# A nanobody interface with an anti-sigma factor, swap by swap

The target was an anti-sigma regulatory factor, a serine/threonine protein kinase from Bacillales.

Target sequence: MNNYEEELKLLVKKADDISRAMDMTDEIANKMGFIHYDRLFLRLVTEEACMNAYEYCQKTNQQGFWICWDHNHKDCLSIFIKHRGKKFAITPMNGTNRGLRGRGLHLIVNLMDYVQVQGCGEYVELVMTKCITQNLKEGIGY

Starting nanobody, numbered sequentially along the chain: QVQLVESGGGLVQVGGSLRLSCVVSGSIDNLPNIGWYRQAPGKRREMVADILFNDRTNYAGSVKGRFTISRDNAKKTSYLQMNNVKPEDTGVYYCRLRTGSSYWGQGTQVTVSS

Co-folded model of the target and the binder:
């Protein structure tokens, strides 16, 4: 099977699973060589995305949702949040829910290099990608 | 629901070129992360190249500079251009679409002959 890494995924059914997902994101990001600054943002994004999906699943009577990591690319980590539902907007003007859900999605768009929502049959997926900053020079000027 | 079909495999002489295609069909809007893997007889399947949603690419060291991955989202197709092929490139080539799940094609055989 298997000179490639196996799929890394977690079924999130309860709040404690969100903390585990944040730790897994951080562990993956650390092994990939993300700097501390970016690791903190990746933890935050994972929390916001998971909370967003968790609340949606509670409202729609879904048992849970999947979070998946694709870290096969040398420099970029992709994170997928998958649950049943319809596509939703991720722009500031088209928030999907009042309050935190809309605010959380704005934060994700600001912190990640690439964010997209896509449909796959009866499922919707939030795709988030962040790439390694080679050094702190990316942050020059603040 | 989602199917991947590879094509373009076959016999190719050492130093030659070959272009593989992977057509994705089914109920999916975009091709988020798509990659090419290969499996030689008696060996494990290994990553060859991938291309992500943001068009960033990655290559195995053994093919870097010789192979090029690309994607056409309008046609839901990924391509692997194989140049200057070597005997060790022989194997079955699979495309993989990564979403919250993985989808694999059935593979296409590439045989590099001396």
């Amino acid at each position: 099977m298997n000179n490639y890494e196996e799929e890394l995924k977690l079924l999130v059914k309860k709040a404690d699973d969100i903390s585990r997902a944040m730790d897994m994101t951080d562990e993956i990001a650390n092994k990939m060589g993300f700097i501390h600054y970016d690791r903190l943002f990746l933890r935050l994004v994972t929390e916001e995305a998971c909370m967003n999906a968790y609340e949606y699943c509670q409202k729609t009577n879904q048992q849970g949702f999947w979070i998946c990591w694709d870290h096969n690319h040398k420099d970029c980590l992709s994170i997928f949040i998958k649950h049943r539902g319809k596509k939703f907007a991720i722009t500031p003007m088209n928030g999907t829910n009042r309050g935190l859900r809309g605010r959380g999605l704005h934060l994700i768009v600001n912190l990640m290099d690439y964010v997209q929502v896509q449909g796959c049959g009866e499922y919707v997926e939030l795709v988030m990608t962040k790439c390694i900053t080679q050094n702190l020079k990316e942050g020059i000027g603040y | 629901q989602v199917q991947l079909v590879e094509s373009g495999g076959g016999l190719v002489q050492v130093g030659g070129s070959l272009r593989l295609s992977c057509v994705v069909s089914g109920s999916i809007d975009n091709l988020p992360n798509i990659g090419w893997y290969r499996q030689a007889p008696g060996k494990r399947r290994e990553m060859v190249a991938d291309i992500l949603f943001n068009d960033r690419t990655n290559y195995a060291g053994s093919v870097k500079g010789r192979f090029t991955i690309s994607r056409d989202n309008a046609k839901k197709t990924s391509y692997l251009q194989m140049n200057n092929v070597k005997p060790e490139d022989t194997g079955v080539y699979y495309c993989r679409l990564r979403t919250g799940s993985s989808y694999w094609g059935q593979g296409t055989q590439v045989t590099v002959s001396s």

All structures and outcomes here were computed, with designs ranked by a predicted interface score and nothing measured in an assay.

## CDR1 and the target's K87

Round 1 combined S27D, D29F and N30S, and the design ranked lower than the start. The binder's D29 had formed a salt bridge with target K87 and hydrogen bonds to the backbone of target G119, whereas F29 only rested against K87. The new D27 took up a salt bridge to that lysine but lost serine's backbone bond to target G121. Position 30 remained peripheral. Losing backbone pairing may have outweighed the new charge pair, although no swap was isolated. The start remained the baseline, the design on which the next round was built.

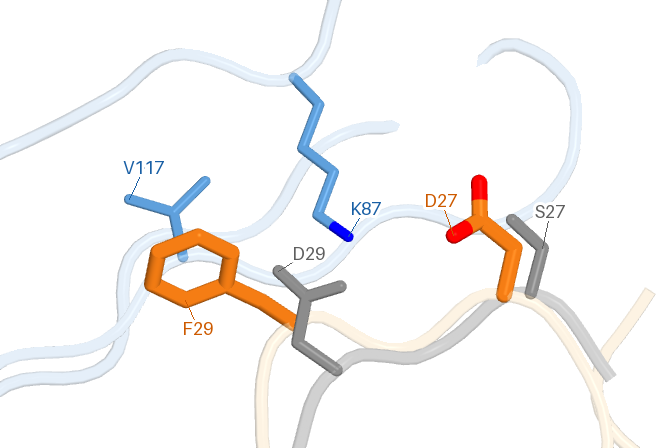
D29F and S27D near target K87 and V117, with the old binder laid onto the new pose, old side chains gray, new ones orange and target residues blue. Only one of the repeated predictions is pictured each time, with dashes for its possible hydrogen bonds; the text goes by what most predictions agree on, which may be fewer bonds.

## CDR2 and CDR3, around the target's H73 and Y4

In round 2, N58S left the ranking about level. Serine lay against target H73 just as asparagine had, suggesting that this CDR2 contact did not need the amide. The baseline kept N58.

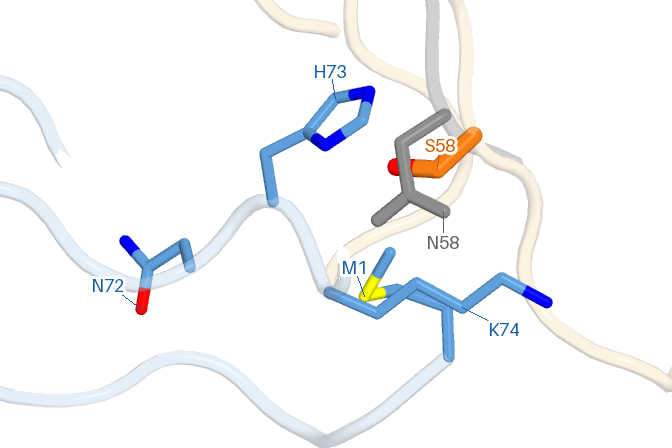
N58S beside target N72, H73 and K74.

Round 3 paired F53Y with S102E and came out ahead in the prediction. In CDR2, Y53 kept phenylalanine's contacts with target Y114 and Q116 but lost the one with V127. In CDR3, S102 had hydrogen-bonded to target E7, while the longer glutamate bonded to and lay against target Y4. The binder's framework residue M47 also gained a backbone bond to target N2. A closer hold on the target's N-terminus may have offset losses elsewhere, including the bond from binder S27 to target G121. Both swaps entered the baseline.

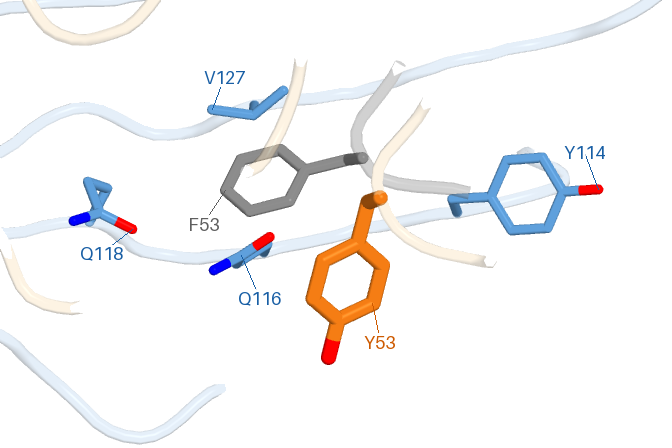
F53Y among target Y114, Q116, Q118 and V127.

With N58T and R96F, round 4 produced a far poorer predicted binder. The binder's R96 had made salt bridges with target E7 and D70. Phenylalanine preserved its contact with target Y4 but offered those acids no positive charge, and T58 only grazed target H73. The missing charge seemed the likelier cause, even though binder R98 picked up a bridge to D70, but the two effects could not be separated. Neither swap was kept.

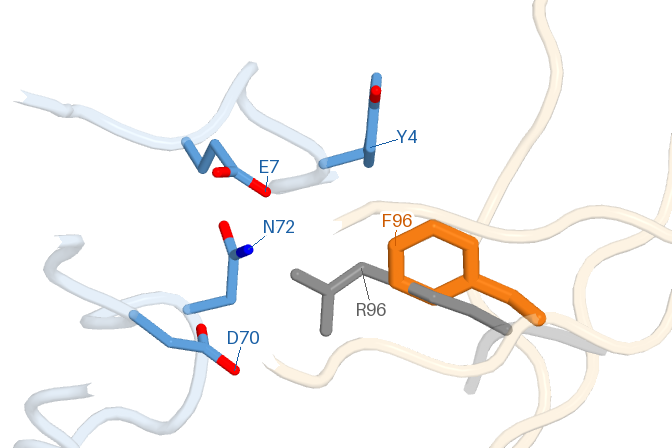
R96F with target Y4, E7, D70 and N72.

## CDR1 against the target's strands

Round 5 made the single swap N33I, which was superior by the score and joined the baseline. Asparagine had hydrogen-bonded to target S78, whereas isoleucine settled against target D70 and F80. Nearby, binder S27 and D29 gained backbone bonds to target G121 and G119, respectively, and binder I28 met target C120. A branched hydrocarbon plausibly suited the aromatic F80 better than an amide did, and may have helped seat the rest of CDR1.

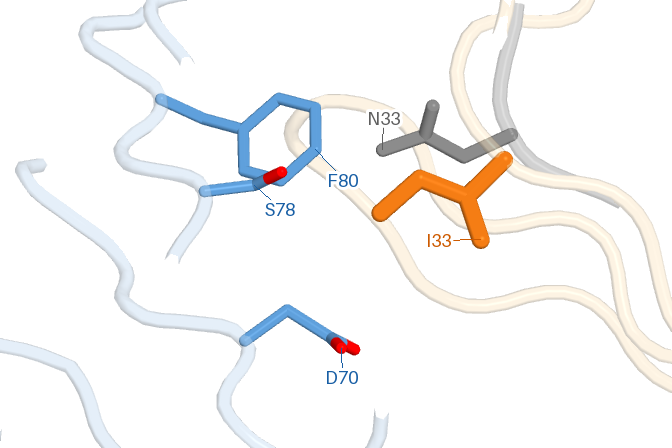
N33I facing target D70, S78 and F80.

N30E, Y59M and R96A came together in round 6, and the design fell far behind in the prediction. The binder's E30 kept a backbone bond to target Q118 while adding a hydrogen bond to target Y114 and contact with Q116. Neither residue at position 59 engaged the target steadily. However, A96 lost arginine's salt bridge to target D70, and the contacts just gained at binder positions 27 to 29 disappeared. All three swaps were dropped. Both designs lacking R96 had now fared very poorly, which implicated the arginine without isolating it.

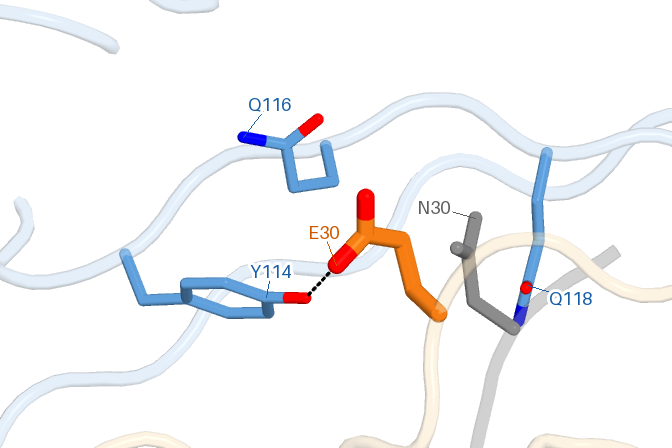
N30E alongside target Y114, Q116 and Q118.

## The aromatic residues of CDR2

Round 7 tried Y53V, with essentially no change in rank. Valine still touched target Y114 despite being much smaller, so an aromatic ring appeared unnecessary for that contact. Y53 stayed in the baseline.

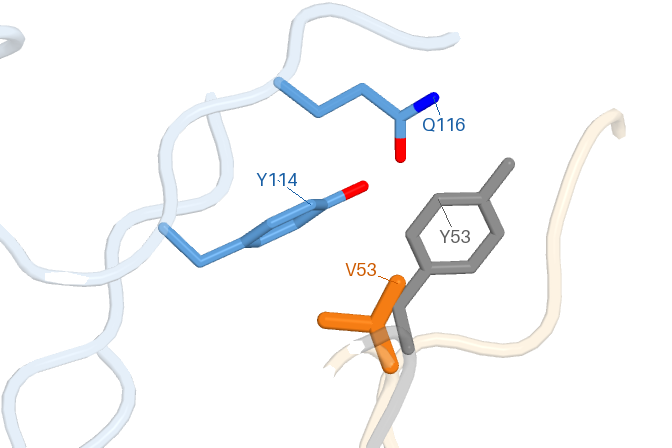
Y53V next to target Y114 and Q116.

Y53F, in round 8, also scored about even and was not adopted. The restored phenylalanine lay against target Y114 and Q116, where tyrosine had contacted Y114. The hydroxyl seemed to matter little, hinting that S102E had supplied the gain in round 3, though the baseline had changed since then.

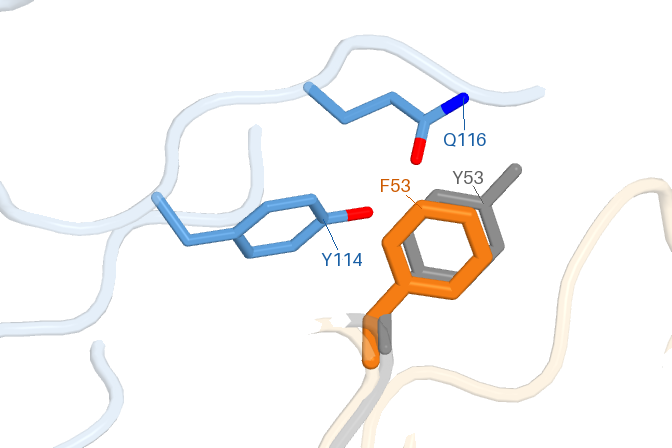
Y53F next to target Y114 and Q116.

Round 9 introduced Y59F, and the prediction was again comparable to the baseline. Neither ring made lasting contact with the target, which probably explained the indifference. A new contact between binder N30 and target Q116 brought no evident benefit, and Y59 was retained.

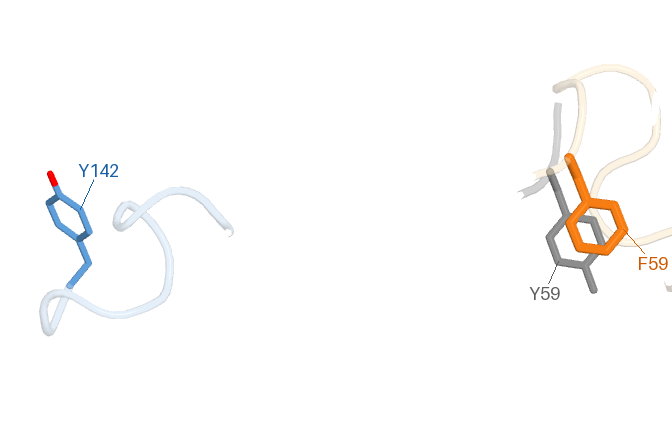
Y59F shown with target Y142.

## CDR2 and the target's H73 to C76 stretch

Round 10 combined L52I with E102Y and was inferior by the score. Like leucine, I52 sat against target H73 and C76, and its neighbour Y53 gained contacts with target T129 and C131. In CDR3, Y102 gave up glutamate's hydrogen bond and packing with target Y4, only brushing target D70 and N72. Backbone bonds from binder R45 and M47 to target Y4 and N2 went too. Removing glutamate ended its close approach to the target's acidic E7 and D70, but the loosened N-terminus apparently counted for more. The pair was discarded.

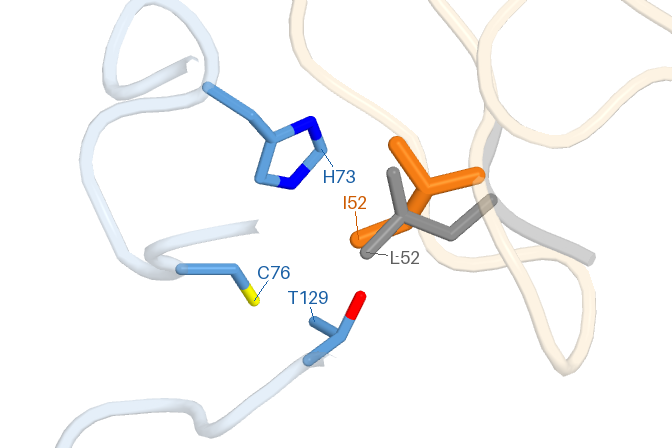
L52I near target H73, C76 and T129.

In round 11, N58Y ranked lower, leaving the baseline unchanged. Asparagine had touched target H73 and K74, while tyrosine contacted H73 and D75 and hydrogen-bonded to the latter. Other contacts appeared too, including a salt bridge from binder R56 to target D75. Yet binder R45 and M47 again lost their backbone bonds, and binder I28 left target C120. Accommodating the large ring may have shifted the nanobody at the expense of distant contacts.

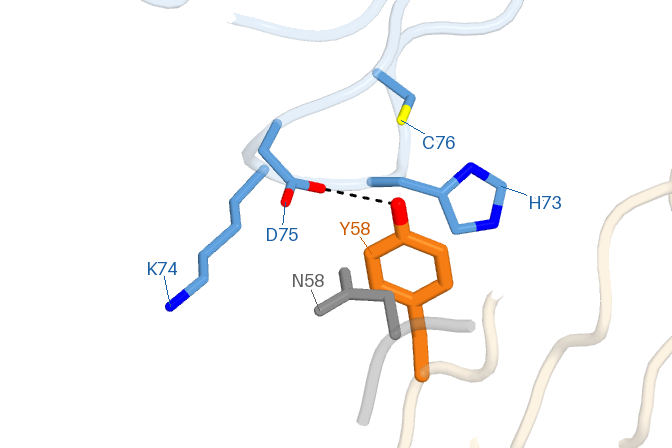
N58Y beside target H73, K74, D75 and C76.

Round 12 tested L52I alone and gave a better predicted binder, which became the baseline. Position 52 kept its partners, target H73 and C76, while binder Y53 again reached target T129 and C131 and binder N30 touched target Q116. Branching closer to the backbone may have let the surrounding residues fit more snugly. Since this design differed from that of round 10 only at position 102, the earlier decline could be traced to E102Y.

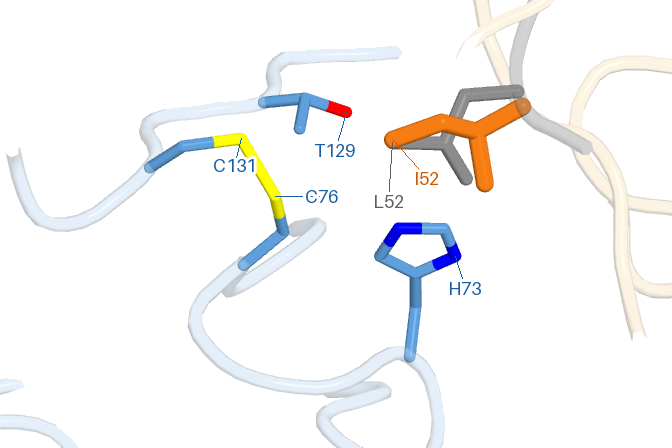
L52I among target H73, C76, T129 and C131.

I52T followed in round 13 and came out behind in the prediction. Threonine shares isoleucine's branching but is smaller and polar, and it lost target C76 while scarcely reaching H73. Despite some new contacts elsewhere, binder D50 lost its hydrogen bond to target H73, and binder P32 and I33 parted from target Q118 and F80. The site appeared to need nonpolar bulk as well as shape, and I52 stayed.

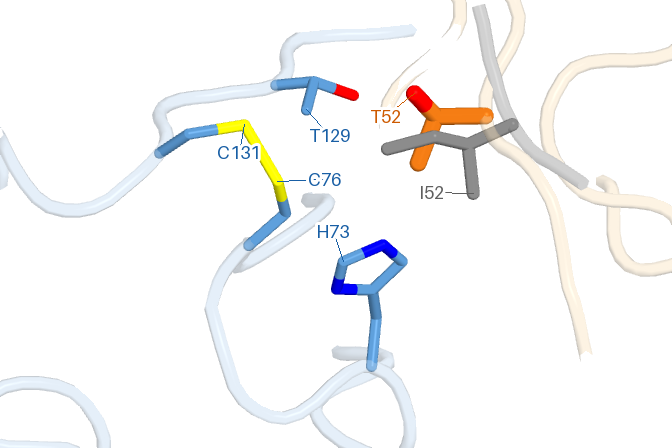
I52T among target H73, C76, T129 and C131.

## Charged positions across the three loops

Round 14 brought in S27R, R98K and S101D, and the combination ranked higher. The binder's R27 kept the backbone bond to target G121 and added packing and another hydrogen bond there. K98 preserved arginine's packing against target E7, D70 and F80, but its salt bridging narrowed to E7. D101 turned serine's hydrogen bond with target K82 into a salt bridge, although it sat near the like-charged target E125. Either the fuller contact at G121 or the new charge pair could have helped, but no swap could be credited alone. All three were carried forward.

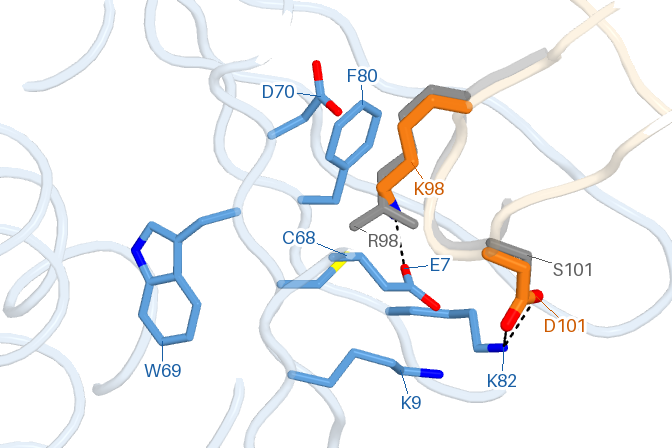
R98K and S101D with target residues including E7, D70, F80 and K82.

The swap in round 15, D50E, was expected to hurt binding and was not kept. Aspartate had hydrogen-bonded to target H73. Glutamate, one methylene longer, still touched the histidine but lost the bond and brought its negative charge close to target D70. Binder E46 and M47 gained contact with target N2, while binder R96 lost contact with target Y4. With the charge unchanged, side-chain length was the likely problem.

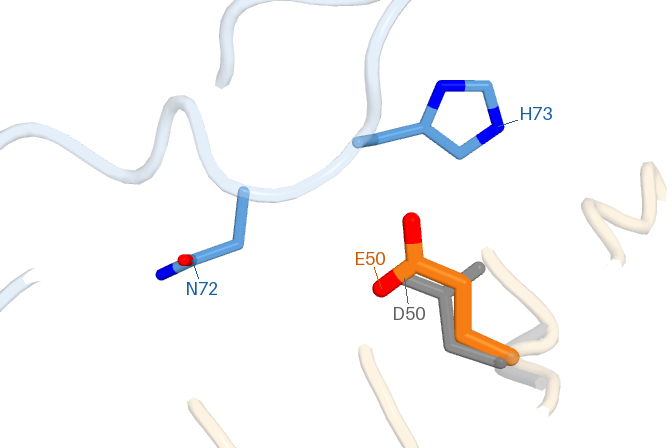
D50E beside target N72 and H73.

## The loops facing the target's D75 and E125

Round 16 applied N58Y to the updated baseline, and it ranked far lower. Where asparagine had contacted target H73, tyrosine once more added packing and a hydrogen bond with target D75. Meanwhile, binder R44 and R45 lost their hold on target N3 and Y4, and binder P32 left target V127. As in round 11, a local gain seemed to come at the cost of the N-terminal contacts. N58 remained.

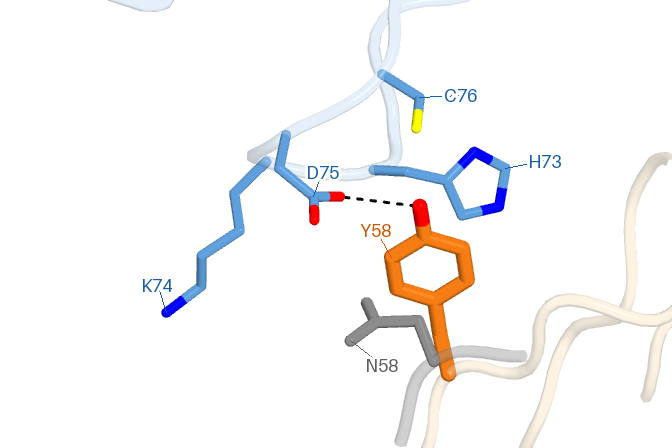
N58Y with target H73, K74, D75 and C76.

In round 17, G100K was far inferior by the score and was rejected. The binder's glycine had hydrogen-bonded through its backbone to target E125. Lysine might seem a natural partner for that acid, but the variant could not be placed reliably on the target, so there were no new contacts to interpret. CDR3 may have needed glycine's small size or backbone freedom here.

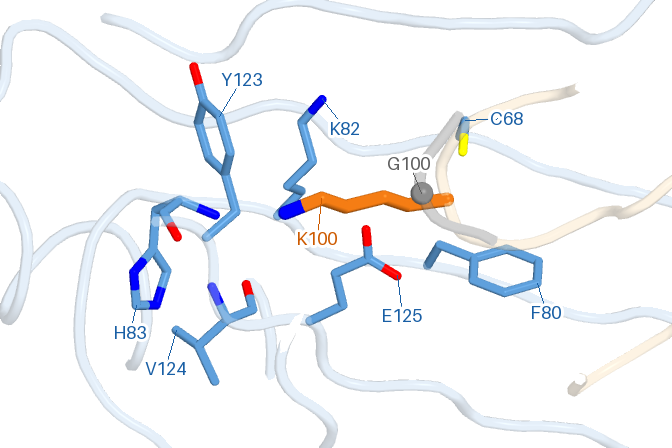
G100K laid onto the earlier design's pose, with target residues including F80, K82, Y123 and E125.

## The whole interface

The best design came from round 14 and ranked far higher than the start, with a confidently predicted interface. It carried S27R, N33I, L52I, F53Y, R98K, S101D and S102E.

Final sequence: QVQLVESGGGLVQVGGSLRLSCVVSGRIDNLPIIGWYRQAPGKRREMVADIIYNDRTNYAGSVKGRFTISRDNAKKTSYLQMNNVKPEDTGVYYCRLKTGDEYWGQGTQVTVSS

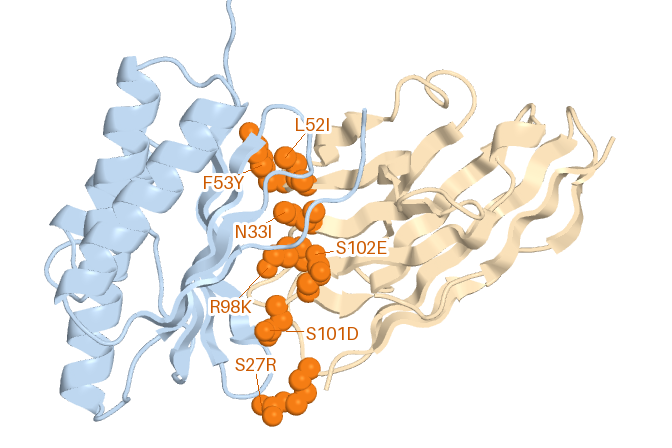
The final complex, with the target pale blue, the binder pale orange and side chains that differ from the start as orange spheres.

The predictions favored a binder held by backbone pairing in two places: CDR1 positions 27 to 30 along target Q118 to G121, and framework R45 and M47 along the target's N-terminus. They also favored branched nonpolar side chains, with isoleucine at binder position 33 against target F80 and at 52 against target H73 and C76.

Among the binder's polar residues, the preferred set was a short acid at 50 for target H73, glutamate at 102 for target Y4 and, on evidence from combined swaps, R96 for target D70 and D29 for target K87. R27, K98 and D101 were favored as a group. Binder position 53 accepted tyrosine, phenylalanine or valine, 58 accepted asparagine or serine, and 59 did not need its hydroxyl.

On the binder, the predictions argued against tyrosine at 58 or 102, threonine at 52, a longer acid at 50 and lysine in place of G100. More broadly, they tended to disfavor new local contacts that came at the cost of backbone pairing with the target's N-terminus.